Substitutions in a nanobody against a Micrococcales ubiquitin-like domain-containing protein

The target was a ubiquitin-like domain-containing protein from Micrococcales: MPDRHIDISLEFNGQQLDLRVPTAVTLLRLSELIGTVLAQRGIRMPPRWRLRLKDKALALGDYDVIDDFPVGDGDVFQVVSAAD

The starting nanobody, numbered sequentially along its chain, was: EVQLVESGGRLVRTGGSLRLSCAASGFTLNNYVVGWFRQAPGKEREVVAAILYSVGMITHASFVKGRFTISRDNAKNTVYLQMNSLKPEDTAVYYCAAREVNDDGSGVPEQYWGQGTQVTVSS

Modelled complex:
Amino acid sequence: MPDRHIDISLEFNGQQLDLRVPTAVTLLRLSELIGTVLAQRGIRMPPRWRLRLKDKALALGDYDVIDDFPVGDGDVFQVVSAAD
Amino acid sequence: EVQLVESGGRLVRTGGSLRLSCAASGFTLNNYVVGWFRQAPGKEREVVAAILYSVGMITHASFVKGRFTISRDNAKNTVYLQMNSLKPEDTAVYYCAAREVNDDGSGVPEQYWGQGTQVTVSS
């Protein structure tokens, strides 16, 4: 299967960061990959955090694969603190 | 013998295009995040773009939005920076750096830097 990537924005600390991300991954894996790539930019994520789609009536769980849902170019994910 | 070698920097006119290359030797980039950085004289080094090599996840700094694109060629163990619509403000030494992905937190992640390649954009 071809690798699929989408262009999204990440809303974080009142800013939007543009990312091109793979879609054949779970939401949890996507979060790990985002943290990894942003570290190279010197951007530190909160200690516990997760992704949430902005302005869509679509709630993905940690183990949902992005490619199975109507998430595409131009969508915005928010970084939200996960309660411990 | 581990090296990152940048190439492609040169003098170009405003509005021009240029492609920089960052080739790794002595190691594979598949467990690394590769970034392009730039530093103009008297200024702090700033990140331009980064790619998580294994999966092709990309981010770009907002100041280059739509003008620069980072990419990779897995067969050549190489990362590129395509630079379009160049402005005099883009004049800088461009560096690539590869930082090891350290998922288990053991040890200090390895990070390698290239020597830099000069990009000069004339009016």
């Amino acid at each position: 299967m071809p690798d699929r990537h989408i262009d999204i924005s990440l809303e974080f600390n009142g800013q939007q960061l543009d990312l091109r991300v793979p879609t054949a991954v779970t939401l949890l894996r996507l979060s790990e990959l985002i943290g990894t790539v942003l570290a190279q930019r010197g951007i530190r994520m909160p200690p516990r955090w997760r992704l949430r789609l902005k302005d869509k009536a679509l709630a993905l769980g940690d183990y949902d694969v992005i490619d199975d849902f109507p998430v595409g170019d131009g969508d915005v994910f928010q970084v939200v603190s996960a309660a411990d | 013998e581990v090296q990152l070698v940048e190439s492609g920097g040169r003098l170009v006119r405003t509005g021009g295009s240029l492609r920089l290359s960052c080739a790794a030797s002595g190691f594979t980039l598949n467990n690394y995040v590769v970034g392009w950085f730039r530093q103009a004289p008297g200024k702090e080094r700033e990140v331009v773009a980064a790619i998580l090599y294994s999966v092709g996840m990309i981010t770009h700094a907002s100041f280059v939005k739509g003008r620069f694109t980072i990419s990779r060629d897995n067969a050549k163990n190489t990362v590129y920076l395509q630079m379009n619509s160049l402005k005099p403000e883009d004049t800088a030494v461009y560096y690539c750096a590869a930082r090891e992905v350290n998922d288990d937190g053991s040890g200090v992640p390895e990070q390698y830097w290239g020597q830099g390649t000069q990009v000069t954009v004339s009016s």

Nothing was measured here; all structures and outcomes came from computational prediction.

The first trial, M57R+R99Y, came out far behind the starting design in the prediction. In CDR2, the binder's M57 had rested against a hydrophobic patch formed by target V21, P22, L33, I34 and V37, while R99 in CDR3 hydrogen-bonded to target Q40. The variant could not be placed reliably. Burying a charge in that patch was a plausible cause, although the substitutions were not separated.

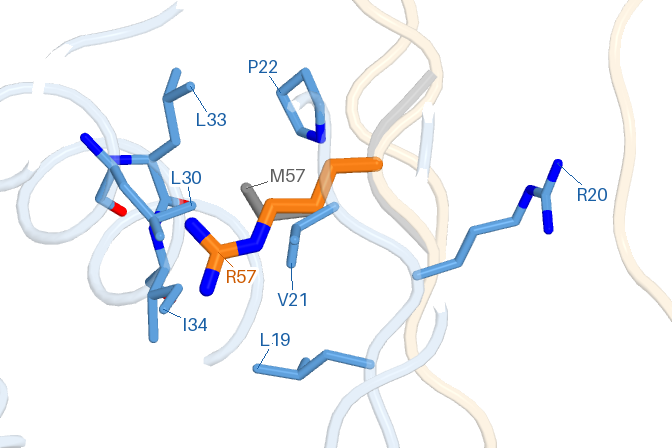
M57R, with the variant overlaid on the earlier pose, shows the old side chain in gray, the new in orange, and target residues including V21, P22, L33 and I34 in blue. These views use one predicted model apiece and draw its polar contacts as dashes; a bond that most other predictions lack is treated as absent in the text.

G107P outperformed the starting design in silico and became the current lead. This CDR3 glycine had made no consistent contact, and the proline only grazed target A39. Nearby, the binder's G105 backbone gained a hydrogen bond to target T36, while binder V33 lost contact with that threonine. Proline may have helped by restricting the loop's shape.

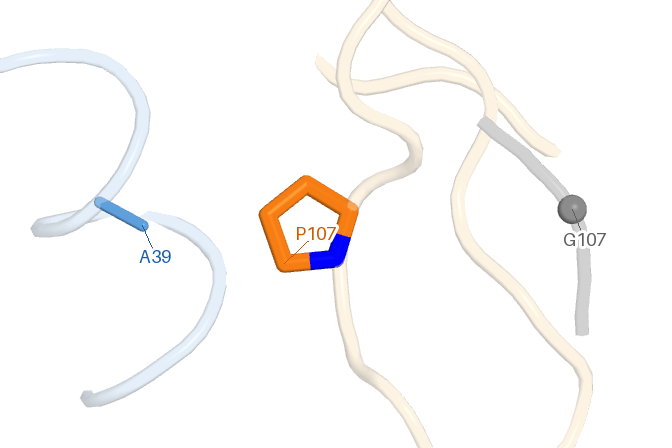
G107P is shown beside target A39, with the old binder overlaid on the new pose.

The predicted effect of I58T+P109T was positive, and both were carried forward. In CDR2, threonine gave up the isoleucine's packing against target R20 but preserved the main-chain hydrogen bond to that strand residue, and neighboring binder T59 gained contact with target L38. CDR3 position 109 had no persistent contact before or after. Neither substitution could be credited alone.

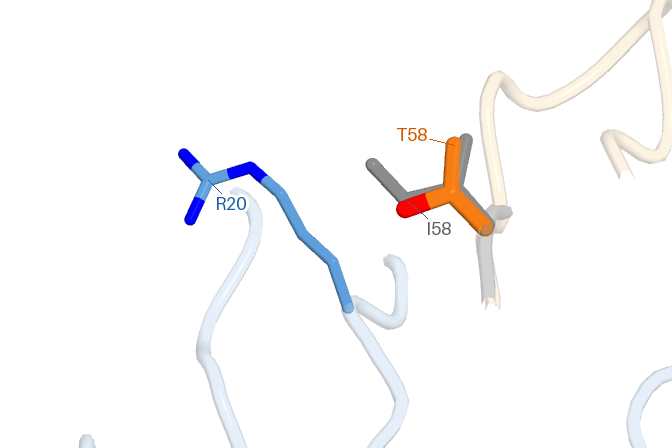
I58T is shown with target R20.

E110Y was predicted to be severely damaging and was dropped. The CDR3 glutamate had not engaged the target consistently, and with tyrosine there was no dependable model of the complex, so contacts could not explain the loss.

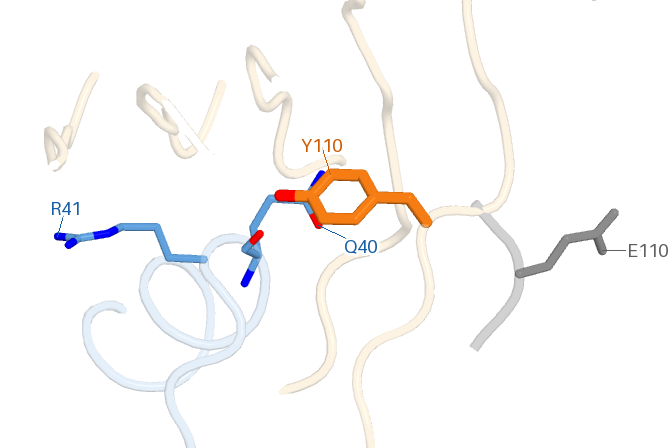
E110Y is shown near target Q40 and R41, with the variant overlaid on the earlier pose.

R99H+V108G underperformed the current lead by a wide margin in silico. The histidine kept a hydrogen bond to target Q40 and also lay against it, while CDR3 position 108 remained disengaged. Elsewhere, the binder's A97 backbone and Q111 lost hydrogen bonds to Q40, and its V33 left target V37. Those losses may have outweighed a new bond from the binder's G56 backbone to target H5.

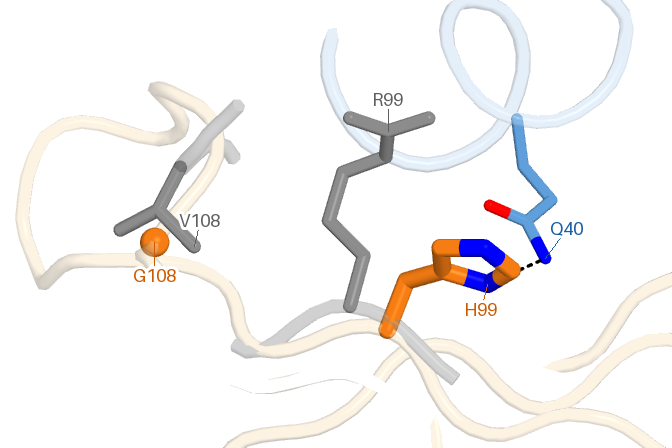
R99H+V108G is shown with target Q40.

With M57L+V108G, predicted binding improved, and this variant became the current lead. Leucine covered the same target patch as methionine, from V21 and P22 on the strand to L33, I34 and V37 on the helix, and G108 made no lasting contact. A less flexible hydrophobic side chain may have suited the patch, but the unchanged contacts did not reveal which substitution mattered.

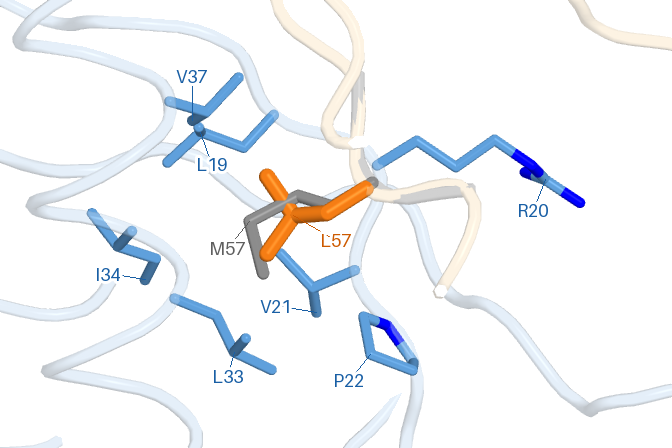
M57L is shown among target L19, R20, V21, P22, L33, I34 and V37.

E110Y, tried on this new background, came out far behind in the prediction. Where the glutamate had been unengaged, the tyrosine lay against target Q40 and hydrogen-bonded to it. Binder R99 also gained contacts with target Q40 and T36, but binder V33, V47 and T59 lost their packing against target V37, R41 and L19, respectively. Accommodating the ring apparently disturbed the wider interface.

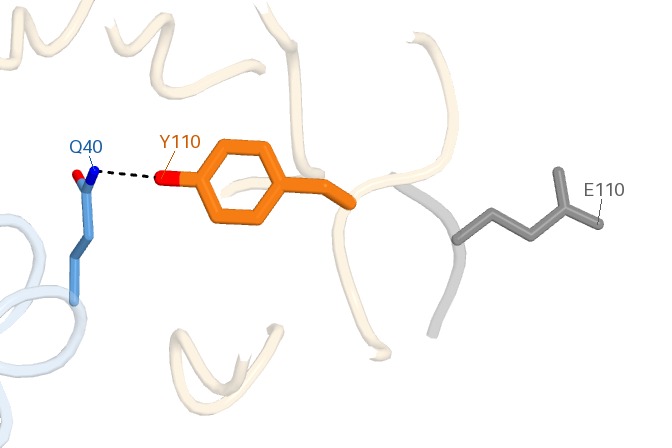
E110Y is shown with target Q40, with the old binder overlaid on the new pose.

G105S reduced predicted binding and was not kept. The glycine's backbone hydrogen bond to target T36 disappeared, and serine offered no replacement. Other contacts shifted, with binder F37 and E110 engaging target Q40 as binder A50 and A97 let go. This CDR3 position may have needed a backbone conformation more accessible to glycine.

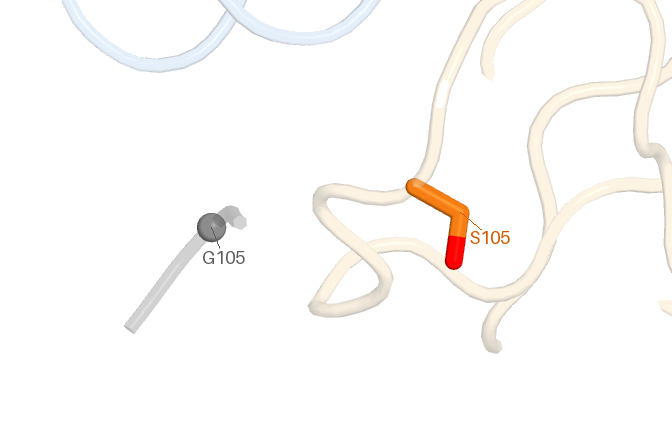
G105S is shown with the old binder overlaid on the new pose and no target residue near enough to draw.

For V33L, in CDR1, the predicted effect was negative. Leucine touched target V37 and Q40 just as valine had, but binder A50, V55 and T59 lost contact with target Q40, P22 and L19, respectively. The longer side chain perhaps pushed the surfaces apart, and valine stayed.

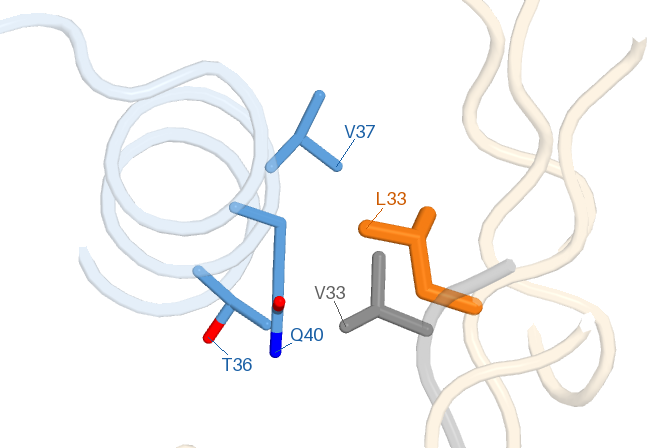
The binder's V33L is shown with target T36, V37 and Q40.

R99H+E100N+S106E+E110Y came out ahead in the prediction, and the whole set entered the current lead. H99 settled against target Q40, which the arginine had by then only brushed, and Y110 leaned on Q40 while hydrogen-bonding to its backbone. N100 and E106, like their predecessors, made no stable contact. The binder's main chain gained hydrogen bonds from G108 to the target A39 backbone and from T109 to Q40, although its A50, L52 and T59 each shed some packing. E110Y alone and R99H with V108G had both fared badly, so context evidently mattered. The smaller histidine may have made room for tyrosine, but that pair was never isolated.

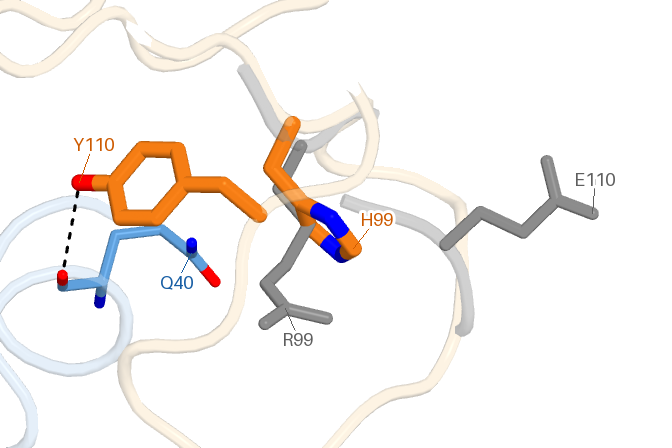
R99H+E110Y is shown with target Q40.

L52D was predicted to be tolerated, with no gain, so leucine was retained. It had nestled against target L33 and V37, whereas aspartate scarcely reached them. This CDR2 contact therefore seemed to contribute little.

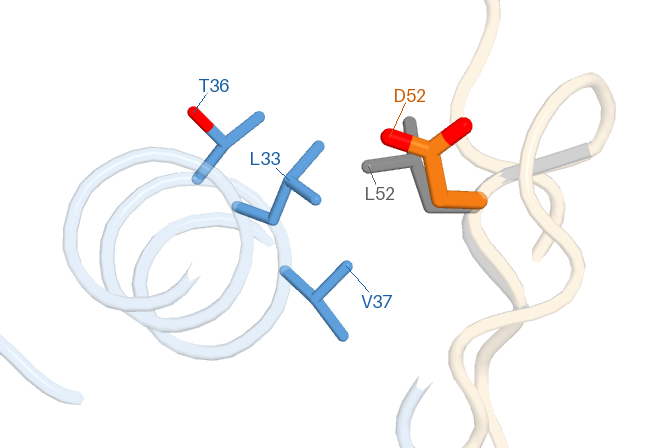
L52D is shown with target L33, T36 and V37.

T109L+Y110T underperformed in silico. Both positions lost their hold on target Q40, and the main-chain bond between binder G108 and target A39 went too. New packing of binder L52 and P107 against target T36 and A39 did not appear to compensate. Threonine was probably too short to replace the aromatic ring, though T109L may have shared the blame.

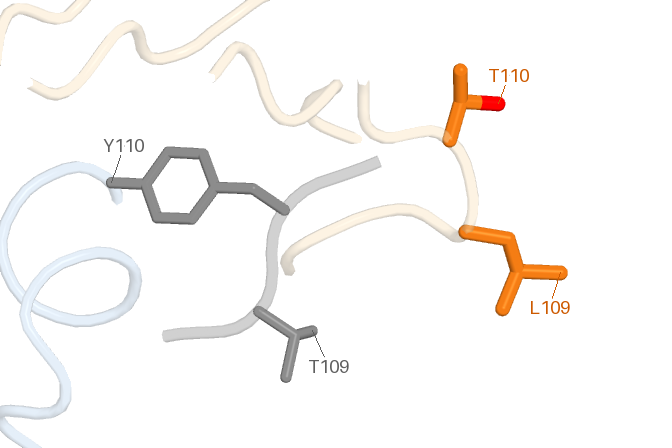
T109L+Y110T is shown with the old binder overlaid on the new pose and no target residue near enough to draw.

Predicted binding fell with T58G. The main-chain hydrogen bond to target R20 survived, and binder L52 and K65 even gained contact with target T36 and D18, so the contacts did not account for the decline. Threonine and isoleucine both favor an extended backbone, and glycine may have loosened the pairing with the target strand.

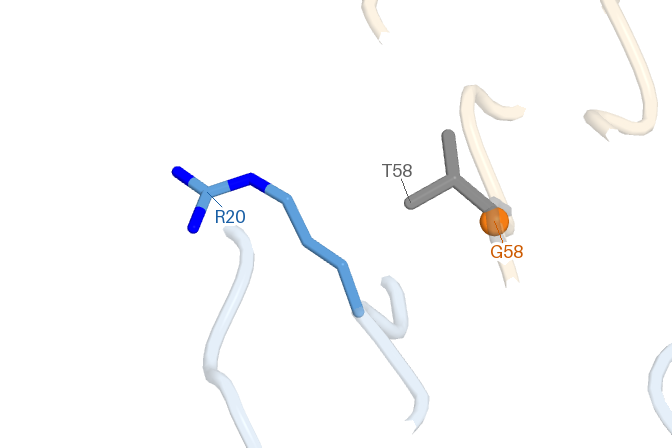
T58G is shown with target R20.

T58Y+T59M+V101T+P107D had a strongly negative predicted effect. Y58 added packing against target R20, and M59 spread beyond target L19 and R41 to L17, V37 and L38, while T101 kept the valine's contact with target T36. However, D107 only skimmed target A39, G42 and R44, where proline had rested against R44, and binder Y110 lost its bond to the target Q40 backbone. A disturbed CDR3 may have cost more than the extra packing returned, but no single substitution could be blamed.

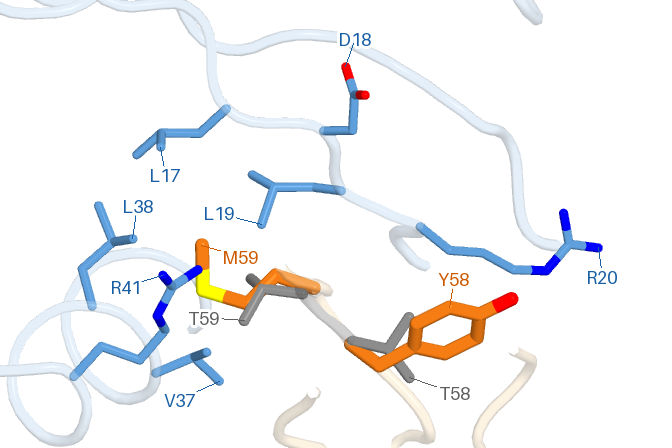
T58Y+T59M is shown with target L17, D18, L19, R20, V37, L38 and R41.

G56I fell far behind the current lead in the prediction. The CDR2 glycine had lightly touched target H5 and R20; isoleucine pressed against H5 and bonded to it through its backbone, while adjacent binder V55 lost target P22. A branched side chain may have strained this part of the loop.

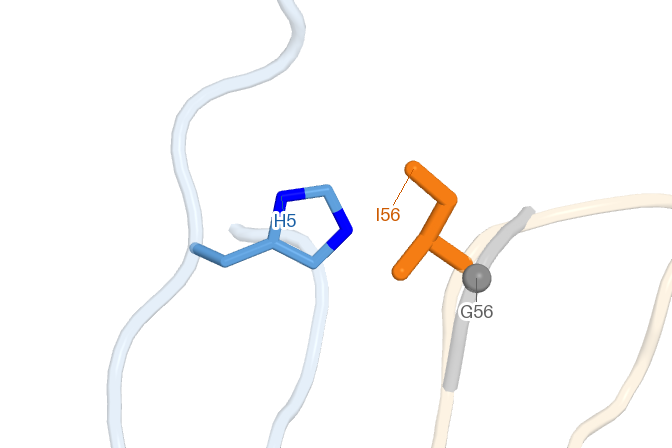
G56I is shown with target H5.

V55Y left predicted binding essentially unchanged and was not adopted. Tyrosine preserved the backbone hydrogen bond to target H5 and the packing against target P22 and L33, adding a hydrogen bond to target R29. That bond may have been worth little in competition with water.

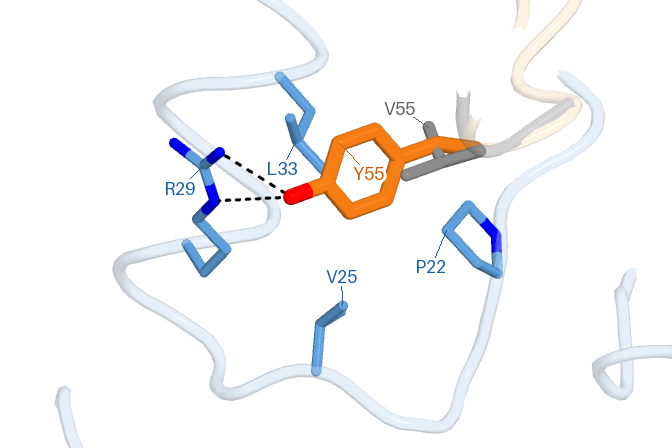
V55Y is shown with target P22, V25, R29 and L33.

H99S came out about level in silico, and histidine remained. Serine still contacted target Q40 and added a hydrogen bond to it, as did the binder's G108 backbone. The histidine ring thus seemed dispensable in this setting.

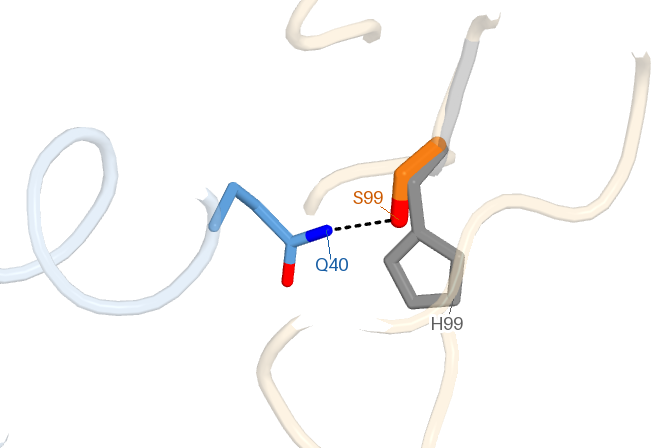
H99S is shown with target Q40.

The best design overall carried M57L+I58T+R99H+E100N+S106E+G107P+V108G+P109T+E110Y and far outperformed the starting nanobody in silico, with a confidently modelled interface. Its sequence was: EVQLVESGGRLVRTGGSLRLSCAASGFTLNNYVVGWFRQAPGKEREVVAAILYSVGLTTHASFVKGRFTISRDNAKNTVYLQMNSLKPEDTAVYYCAAHNVNDDGEPGTYQYWGQGTQVTVSS

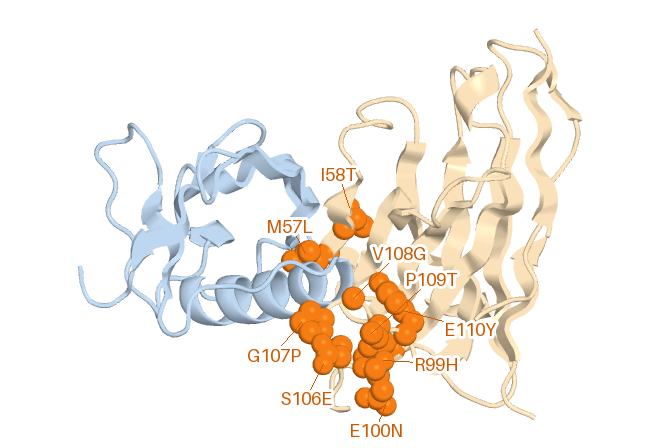
The final complex is shown with the target in pale blue, the binder in pale orange and the side chains that differ from the start as orange spheres.

Taken together, the predictions favored a binder that used CDR2 to cover the hydrophobic surface between the target's strand and helix. That meant a nonpolar side chain such as leucine at binder position 57, glycine at 56, and a strand-favoring residue at 58 bonding to the target R20 backbone. Position 55 accepted valine or tyrosine against target P22 and L33, and position 52 tolerated aspartate. In the best design, binder T59 and H60 also engaged target R41, and framework K65 formed a salt bridge with target D18.

Around target Q40, the predictions favored a CDR3 with G105 and P107, backbone hydrogen bonds from positions 108 and 109, and tyrosine at 110 accompanied by histidine or serine at 99. They disfavored introducing Y110 alone while R99 remained, enlarging binder V33 to leucine, putting isoleucine at 56 or serine at 105, and placing glycine at 58. Arginine at 57 and aspartate at 107 also looked worth avoiding, though each was seen only in combination with other substitutions.